Student: The target is a DUF29 domain-containing protein from Acetobacteraceae.

Target sequence: MPDDLWRTDTYTWSLQQADRLRRLRAGERVNDLDWENVIEEIESVGRSQLEAARSLLVQSVLHLMKCRAWPGHPATRKWRVDAADFLIQAQEAYRPSMAQVIDLPGALAYARKRLPWQRFTTPPQPLPEGGAIPLDALANPDFTIEDLEAALFTPA

Starting minibinder sequence: MMTLKELMSEQLKILAEIKGLLPKIMEILDQPNANIPKIEEYMKQVSKKRAEYDKLYDEFDEKDLEE

Computed backbone of the complex, before any changes:
């Protein structure tokens, strides 16, 4: 708790500091600092943290989709290892304040949109359409790649 | 040649460097006689790291198309 918020919750920290900067700018007599640039970078660091977690999760999902769509492909074992690694990195990048702003349905939709861009010689196996990315994939460090696979591909 | 995992890891590394610089700027601004030239020195470093980060993000999108 005495640790700097920027280390433990960069997203919340960035919002609070941007607000503080706007109040400081409004109260200053002399404005010789590039306030807009400083405020923009403060806000951007929070957005960058959020996007990093989302992007890592998208890659985990996409690699699981490749494994399922092309189960005979020689890279499938590598894709599965990579999917697990991406999930772990997404969990490390995740911060609890993101729960209210991270777009998990959008992340899934993006992964589904990207899957046909794979240019393999065999056509993909069809994928189940009823799955979802649960918030626990990010918020629960005990959530495994097998749990993610079940959430994506086992119809409710 | 850098793999997708290595690109994303480099992205996080650069982000951590930016995160280390921004609180120093906020500390200076908390002082009554904020040293504006020092803030500008830190912001030059931040801008350089942000440019590196943005280039990786763009390159990352292109590599996704190739995987």
């Amino acid at each position: 708790m005495p640790d700097d918020l920027w280390r433990t919750d960069t997203y919340t920290w960035s919002l609070q500091q941007a607000d503080r900067l706007r109040r400081l700018r409004a109260g200053e007599r002399v404005n010789d600092l590039d306030w807009e640039n400083v405020i923009e970078e403060i806000e951007s660091v929070g957005r960058s943290q959020l996007e990093a977690a989302r992007s890592l999760l998208v890659q985990s999902v996409l690699h699981l989709m490749k494994c399922r769509a092309w189960p005979g492909h020689p890279a499938t074992r590598k894709w599965r290892v990579d999917a697990a690694d991406f999930l772990i990195q997404a969990q490390e990048a995740y911060r609890p304040s993101m729960a209210q702003v991270i777009d998990l349905p959008g992340a899934l939709a993006y992964a589904r949109k990207r899957l046909p861009w794979q240019r393999f010689t065999t056509p993909p196996q069809p994928l189940p359409e009823g799955g979802a990315i649960p918030l626990d994939a990010l918020a629960n460090p005990d959530f495994t790649i097998e749990d993610l696979e079940a959430a994506l591909f086992t119809p409710a | 040649m850098m793999t997708l995992k290595e690109l994303m890891s480099e992205q996080l590394k650069i982000l951590a460097e930016i995160k280390g610089l921004l609180p120093k700027i906020m500390e200076i601004l908390d002082q009554p006689n904020a040293n504006i030239p020092k803030i500008e020195e830190y912001m030059k470093q931040v801008s350089k790291k942000r440019a590196e980060y943005d280039k990786l993000y763009d390159e990352f999108d292109e590599k996704d198309l190739e995987e």

Tutor: All structures and outcomes here are computed, so each verdict reflects a model's view of the interface and not a laboratory measurement.

Student: The first step changes the binder's I to F at position 25 and L to Y at position 65. What happens?

Tutor: Predicted affinity decreases sharply. In the starting design, I25 on the first helix only grazes the target's V38, while L65 on the second rests against the target's W117. The aromatic rings may be too bulky, but the model cannot place this variant reliably, so that is an inference. The starting design remains the reference, our best so far.

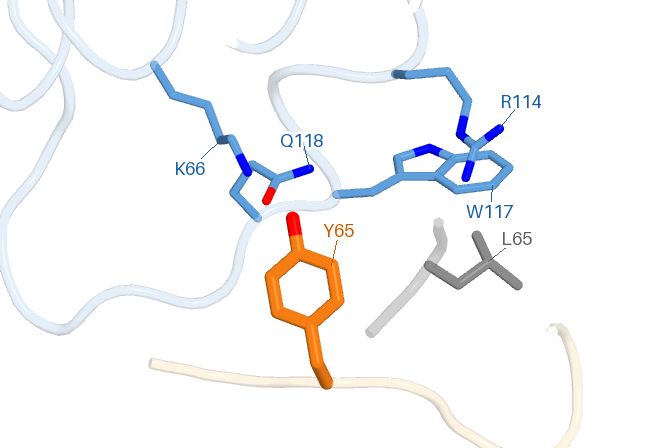
L to Y at binder position 65, overlaid on the reference pose near target R114 and W117, with the old side chain gray, the new one orange and target residues blue. In every panel, a dashed line is a polar contact in that particular model; only those that persist from model to model count as bonds in the text.

Student: What about M to Q at position 26 with I to Y at position 39?

Tutor: There is a large decrease in predicted affinity, and no dependable pose. In the reference, M26 lies against the target's Q17, L21 and I42, and I39 against its L33. A polar amide may suit that largely greasy patch poorly, though the tyrosine could be equally responsible.

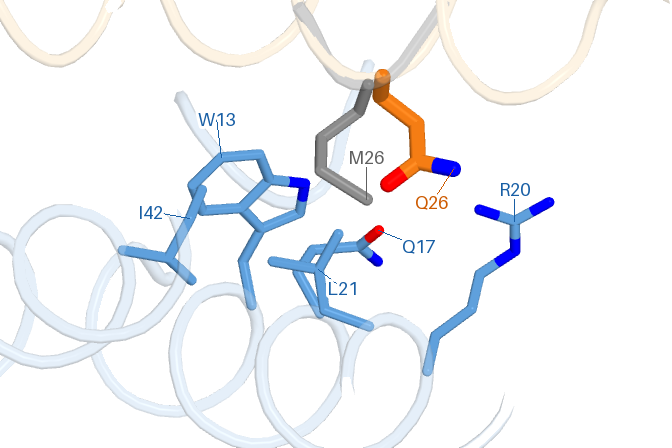
M to Q at position 26, overlaid on the reference pose near target Q17, L21 and I42.

Student: And P to Y at position 23 with R to A at position 50?

Tutor: Predicted affinity decreases steeply, leaving the binding mode uncertain. P23 normally sits against the target's W6 and W13, where tyrosine might not fit. R50 forms a salt bridge with the target's E41 and a hydrogen bond to its S48, and alanine can supply neither.

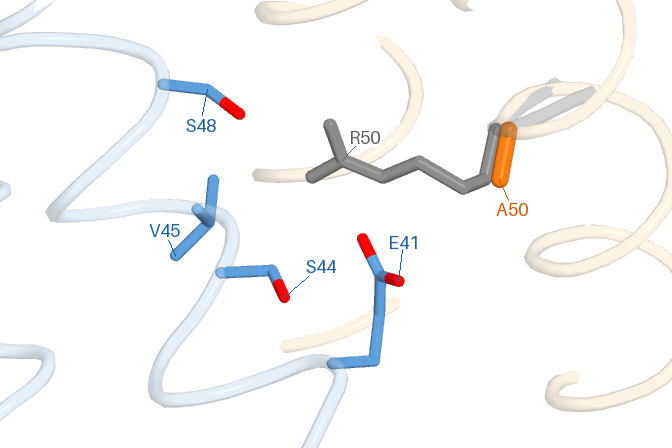
R to A at position 50, overlaid on the reference pose near target E41 and S48.

Student: Suppose we take L to Y at position 15 and R to K at position 50.

Tutor: Again predicted affinity decreases greatly, without a trustworthy pose. L15 lies against the target's S48, perhaps with little room for a ring. Lysine keeps the charge at 50, but is shorter than arginine and may struggle to reach both of its partners.

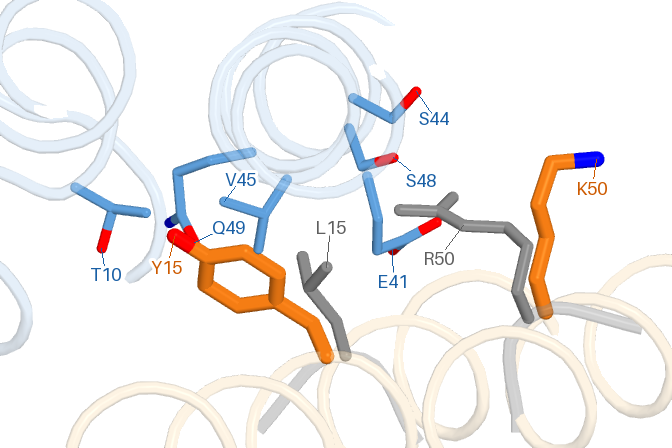
L to Y at position 15 and R to K at position 50, overlaid on the reference pose near target E41, S48 and Q49.

Student: How does S to D at position 47 fare with R to A at position 50?

Tutor: The pair brings a large decrease in predicted affinity. S47 only brushes the target's N37. Adding an acid here while removing the arginine makes the second helix more negative near the target's E41, which could repel it, although no reliable pose shows this.

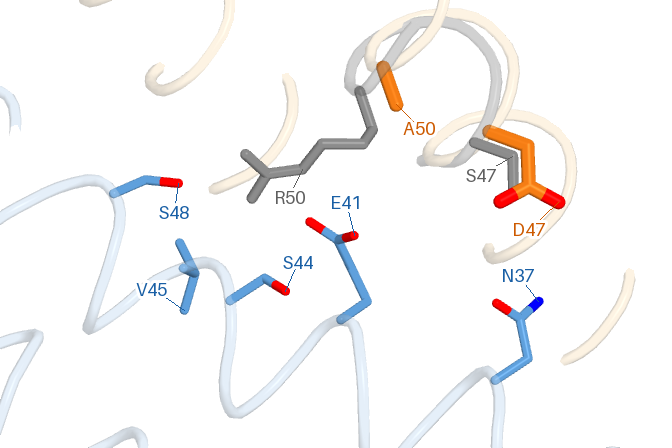
S to D at position 47 and R to A at position 50, overlaid on the reference pose near target N37 and E41.

Student: Next come L to H at position 15 and D to E at position 30.

Tutor: Predicted affinity decreases heavily, and the placement is unresolved. Histidine puts a polar ring where leucine meets the target's S48. Glutamate keeps the charge that D30 pairs with the target's R20, but changes its reach. The first looks more disruptive, yet the two cannot be separated.

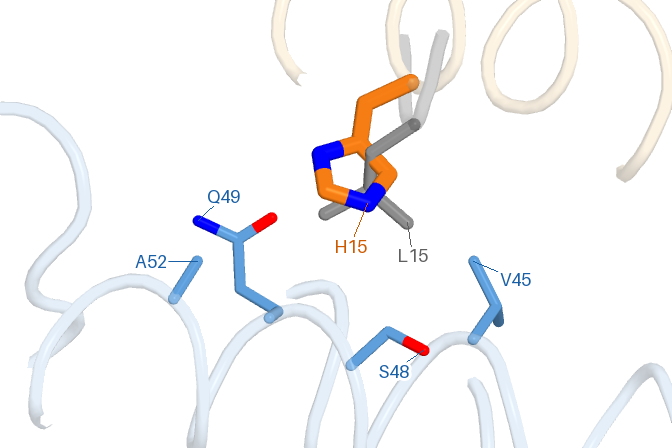
L to H at position 15, overlaid on the reference pose near target S48 and Q49.

Student: What follows from K to Y at position 19 and L to T at position 22?

Tutor: A steep decrease in predicted affinity, with no credible pose. K19 hydrogen-bonds to the target's T10 and Q49 in the reference, and L22 nestles among its W13, E41, I42 and V45. The smaller, more polar threonine would probably leave that site underfilled.

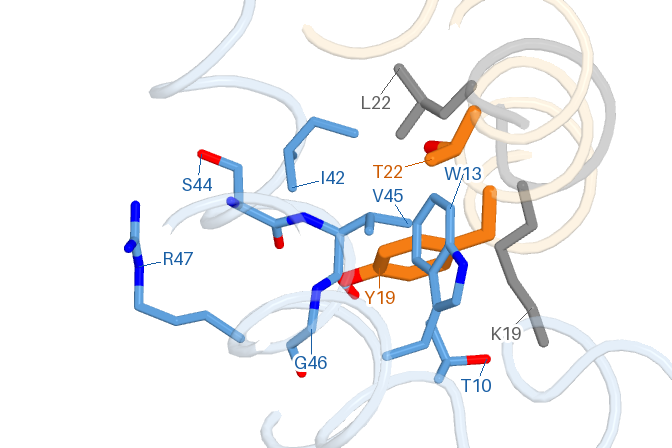
K to Y at position 19 and L to T at position 22, overlaid on the reference pose near target T10, W13, I42 and V45.

Student: And M to I at position 8 with K to V at position 19?

Tutor: Predicted affinity decreases by a wide margin, and the model finds no convincing arrangement. Flexible M8 reaches the target's S55, L56, Q59 and F86, which a shorter, branched isoleucine may not manage. Valine at 19 has no side-chain hydrogen bonds to offer.

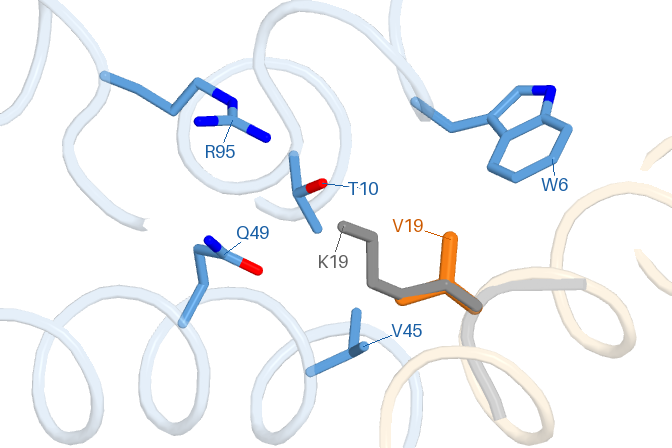
K to V at position 19, overlaid on the reference pose near target T10, V45 and Q49.

Student: What about L to V at position 15 and M to L at position 26?

Tutor: Here predicted affinity decreases. V15 still touches the target's S48, and L26 keeps the methionine's partners while adding the target's W13. Elsewhere, the binder's K19 loses the target's V45 and Q49 but bonds to the backbone of its W6. These mixed changes do not clearly explain the decline.

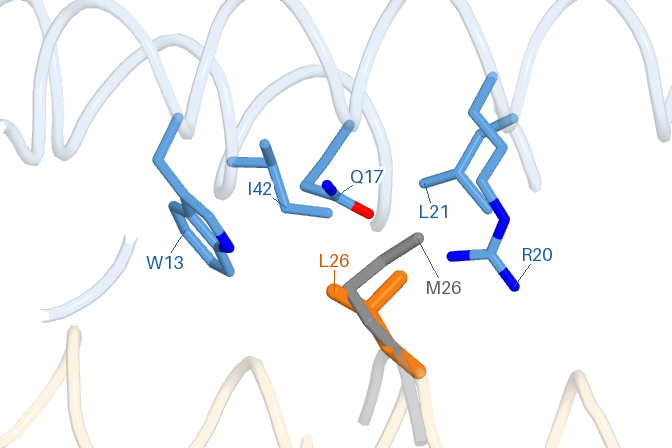
M to L at position 26, with target W13, Q17, L21 and I42.

Student: How about I to E at position 18 and D to N at position 64?

Tutor: Predicted affinity decreases drastically, with no settled pose. I18 covers the target's V45, an unwelcoming neighbour for a charge. D64 hydrogen-bonds to the target's Q59 and forms a salt bridge with its R114, a charge pairing that asparagine cannot keep.

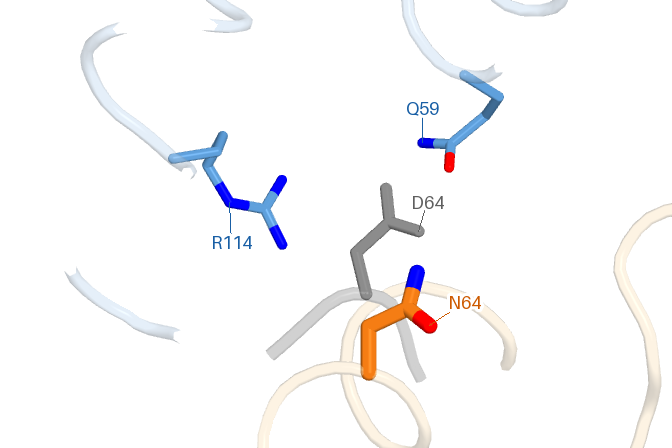
D to N at position 64, overlaid on the reference pose near target Q59 and R114.

Student: Now take E to D at position 40 and R to K at position 50.

Tutor: Predicted affinity decreases, and the pose is uncertain. Both substitutions preserve charge. Since E40 hardly meets the target's D32, suspicion falls on losing the arginine's links to the target's E41 and S48, though that is unproven.

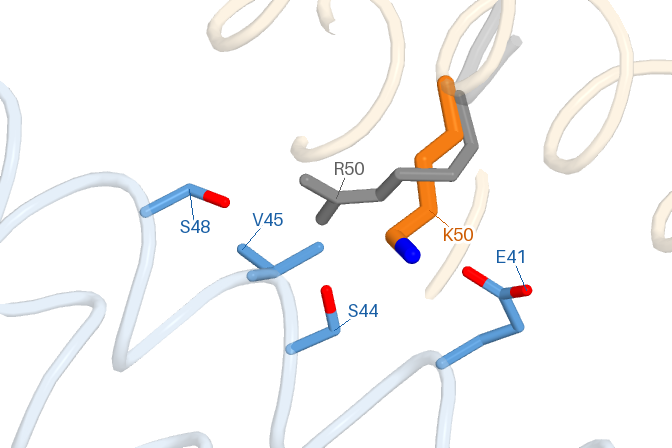
R to K at position 50, with target E41, S44 and S48.

Student: What do K to T at position 19 and S to K at position 47 do?

Tutor: Predicted affinity increases greatly, and this becomes the reference. T19 gives up the lysine's hydrogen bonds and settles against the target's W6, removing a positive charge from near the target's R95. K47 hydrogen-bonds to the target's N37, which serine scarcely reached, and forms a salt bridge with its E41.

Student: Is removing the charge at 19 the explanation?

Tutor: Possibly in part, but tyrosine and valine also remove it, and those variants lose. Each has a different companion substitution, so neither T19 nor K47 can take sole credit.

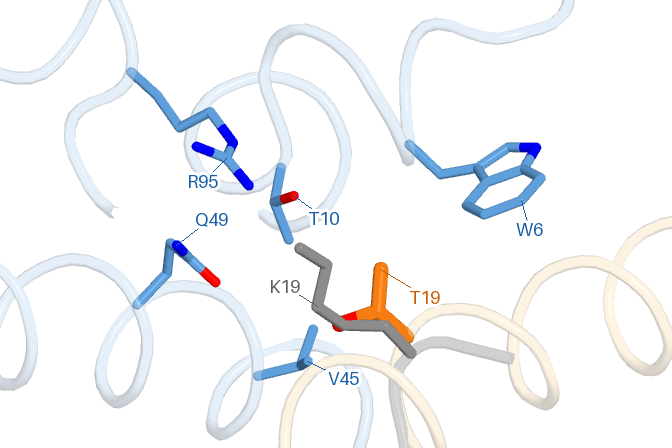
K to T at position 19, with target W6, T10, Q49 and R95.

Student: From there, what about P to V at position 23 and L to I at position 29?

Tutor: Predicted affinity increases, and both are carried into the new reference. V23 still meets the target's W6 and W13, and I29 still meets its L33, so these contacts do not explain the gain. Replacing proline may steady the first helix. The binder's R50 also gains a hydrogen bond to the target's S44.

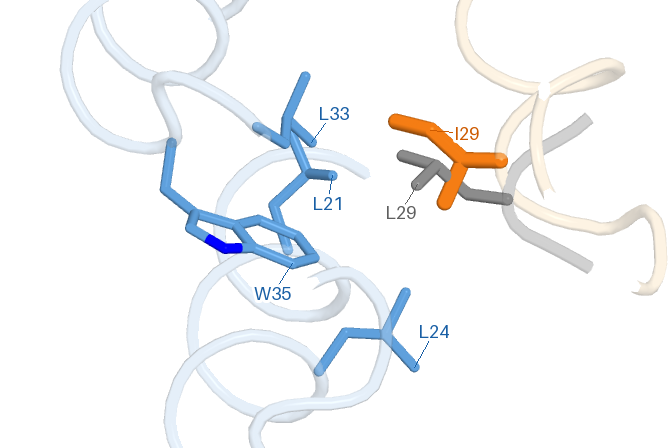
L to I at position 29, with target L21, L24, L33 and W35.

Student: And M to N at position 26 with R to K at position 50?

Tutor: The result is a large decrease in predicted affinity, with no reliable placement. Asparagine is short and polar for the patch around the target's L21 and I42. Lysine probably cannot reproduce the arginine's network with the target's E41, S44 and S48.

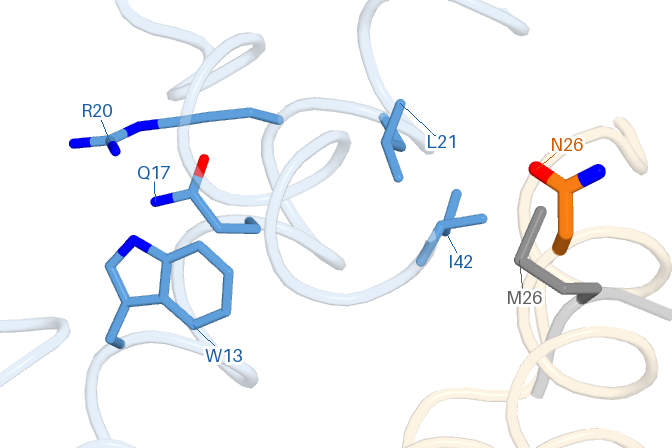
M to N at position 26, with target Q17, L21 and I42.

Student: What happens with L to F at position 12 and D to S at position 64?

Tutor: Predicted affinity increases, making this the reference. L12 touches the target's A93, whereas F12 lies against its A52 and L56, plausibly a good hydrophobic seat for a ring. The binder's M8 also picks up the target's A52, while losing its S55 and Q59. S64 gives up the bond to Q59 and trades the salt bridge with the target's R114 for a hydrogen bond, so a charge at 64 is dispensable here.

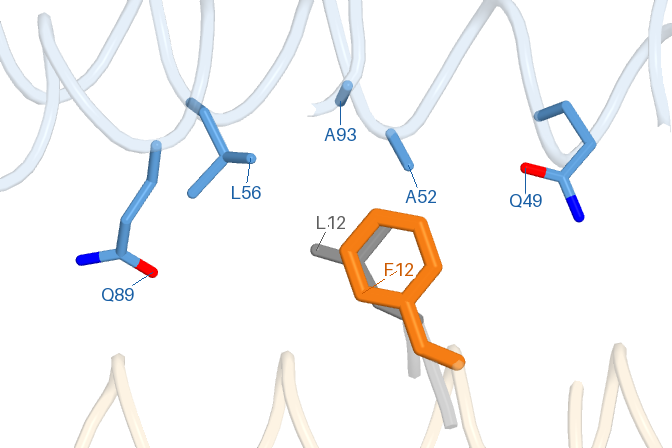
L to F at position 12, with target A52, L56 and A93.

Student: How do M to V at position 8 and V to H at position 46 compare?

Tutor: With these, predicted affinity decreases. V8 keeps the target's L56 but loses its A52. H46 adds a hydrogen bond to the target's E41, which valine only touches, yet the binder's K47 loses its links to both E41 and N37. The histidine may be competing with the lysine.

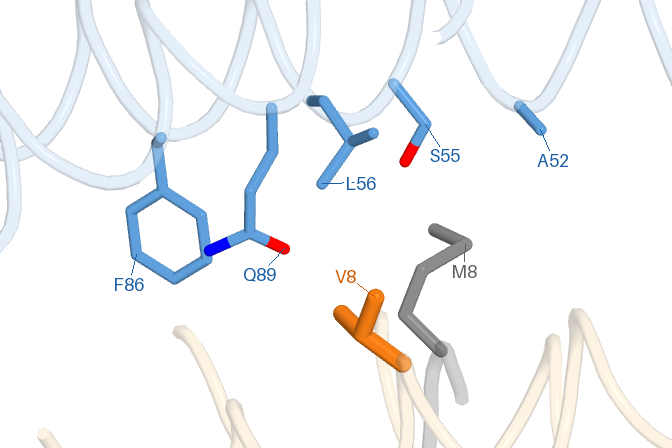
M to V at position 8, with target A52 and L56.

Student: And F to M at position 12 with V to P at position 23?

Tutor: Predicted affinity decreases. M12 retains the target's A52 but not its L56. P23 meets the same tryptophans as valine, though the binder's T19 loses the target's W13. That fits a preference for the ring at 12, for valine at 23, or both.

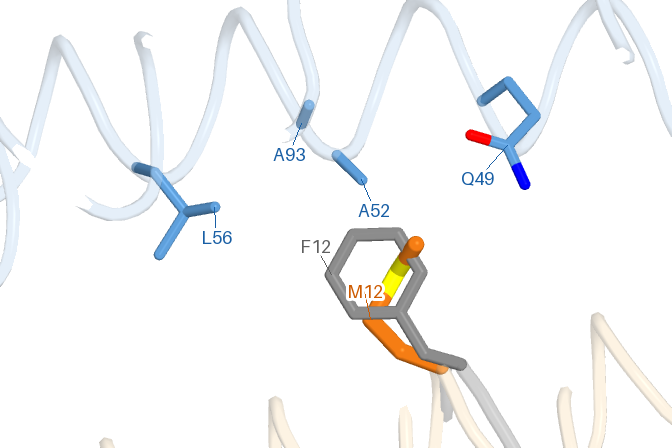
F to M at position 12, with target A52 and L56.

Student: What about I to T at position 18 and S to Q at position 64?

Tutor: Predicted affinity decreases sharply, and no firm pose emerges. Threonine, like glutamate earlier, offers less hydrophobic cover for the target's V45. Glutamine may be too long to reproduce the serine's hydrogen bond to the target's R114.

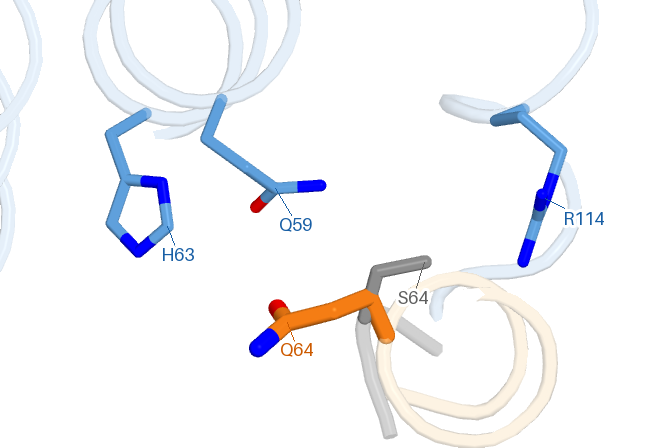
S to Q at position 64, overlaid on the reference pose near target Q59, H63 and R114.

Student: Which design is best overall?

Tutor: The one carrying F12, T19, V23, I29, K47 and S64. Its predicted affinity is far above that of the start, and its interface is modelled with confidence.

Final sequence: MMTLKELMSEQFKILAEITGLLVKIMEIIDQPNANIPKIEEYMKQVKKKRAEYDKLYDEFDEKSLEE

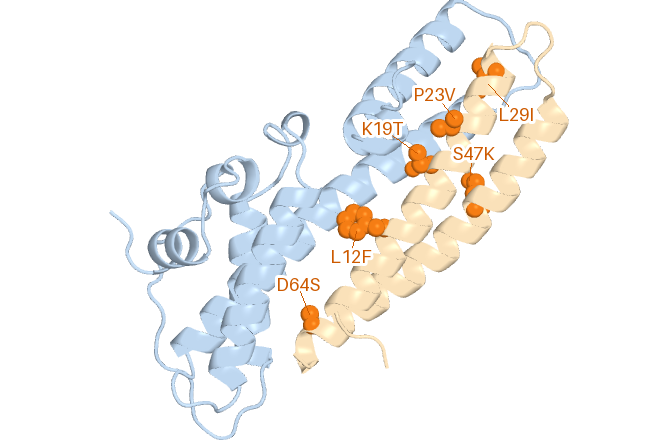
The whole final complex, with the target pale blue, the binder pale orange and side chains that differ from the start as orange spheres.

Student: So what does this target want from a binder?

Tutor: The predictions favor a largely hydrophobic face on the first helix. The binder's M8 and F12 cover the target's A52 and L56, L15 meets its S48, and I18 its V45. Compact T19 and V23 sit against its W6 and W13, while L22 and M26 cover its I42 and L21. At the edges, the binder's K5 and D30 pair with the target's D85 and R20.

On the second helix, they favor lysine at 47 for the target's N37 and E41, and arginine at 50 for its S44 and S48. The binder's D61 and S64 engage the target's R114.

Since substitutions always come in pairs, the warnings are tentative. The predictions discourage polar residues at binder positions 18, 22 and 26, rings at 15, shorter branched side chains at 8, histidine at 46, an acid at 47, amides at 64, and replacing R50, even with lysine.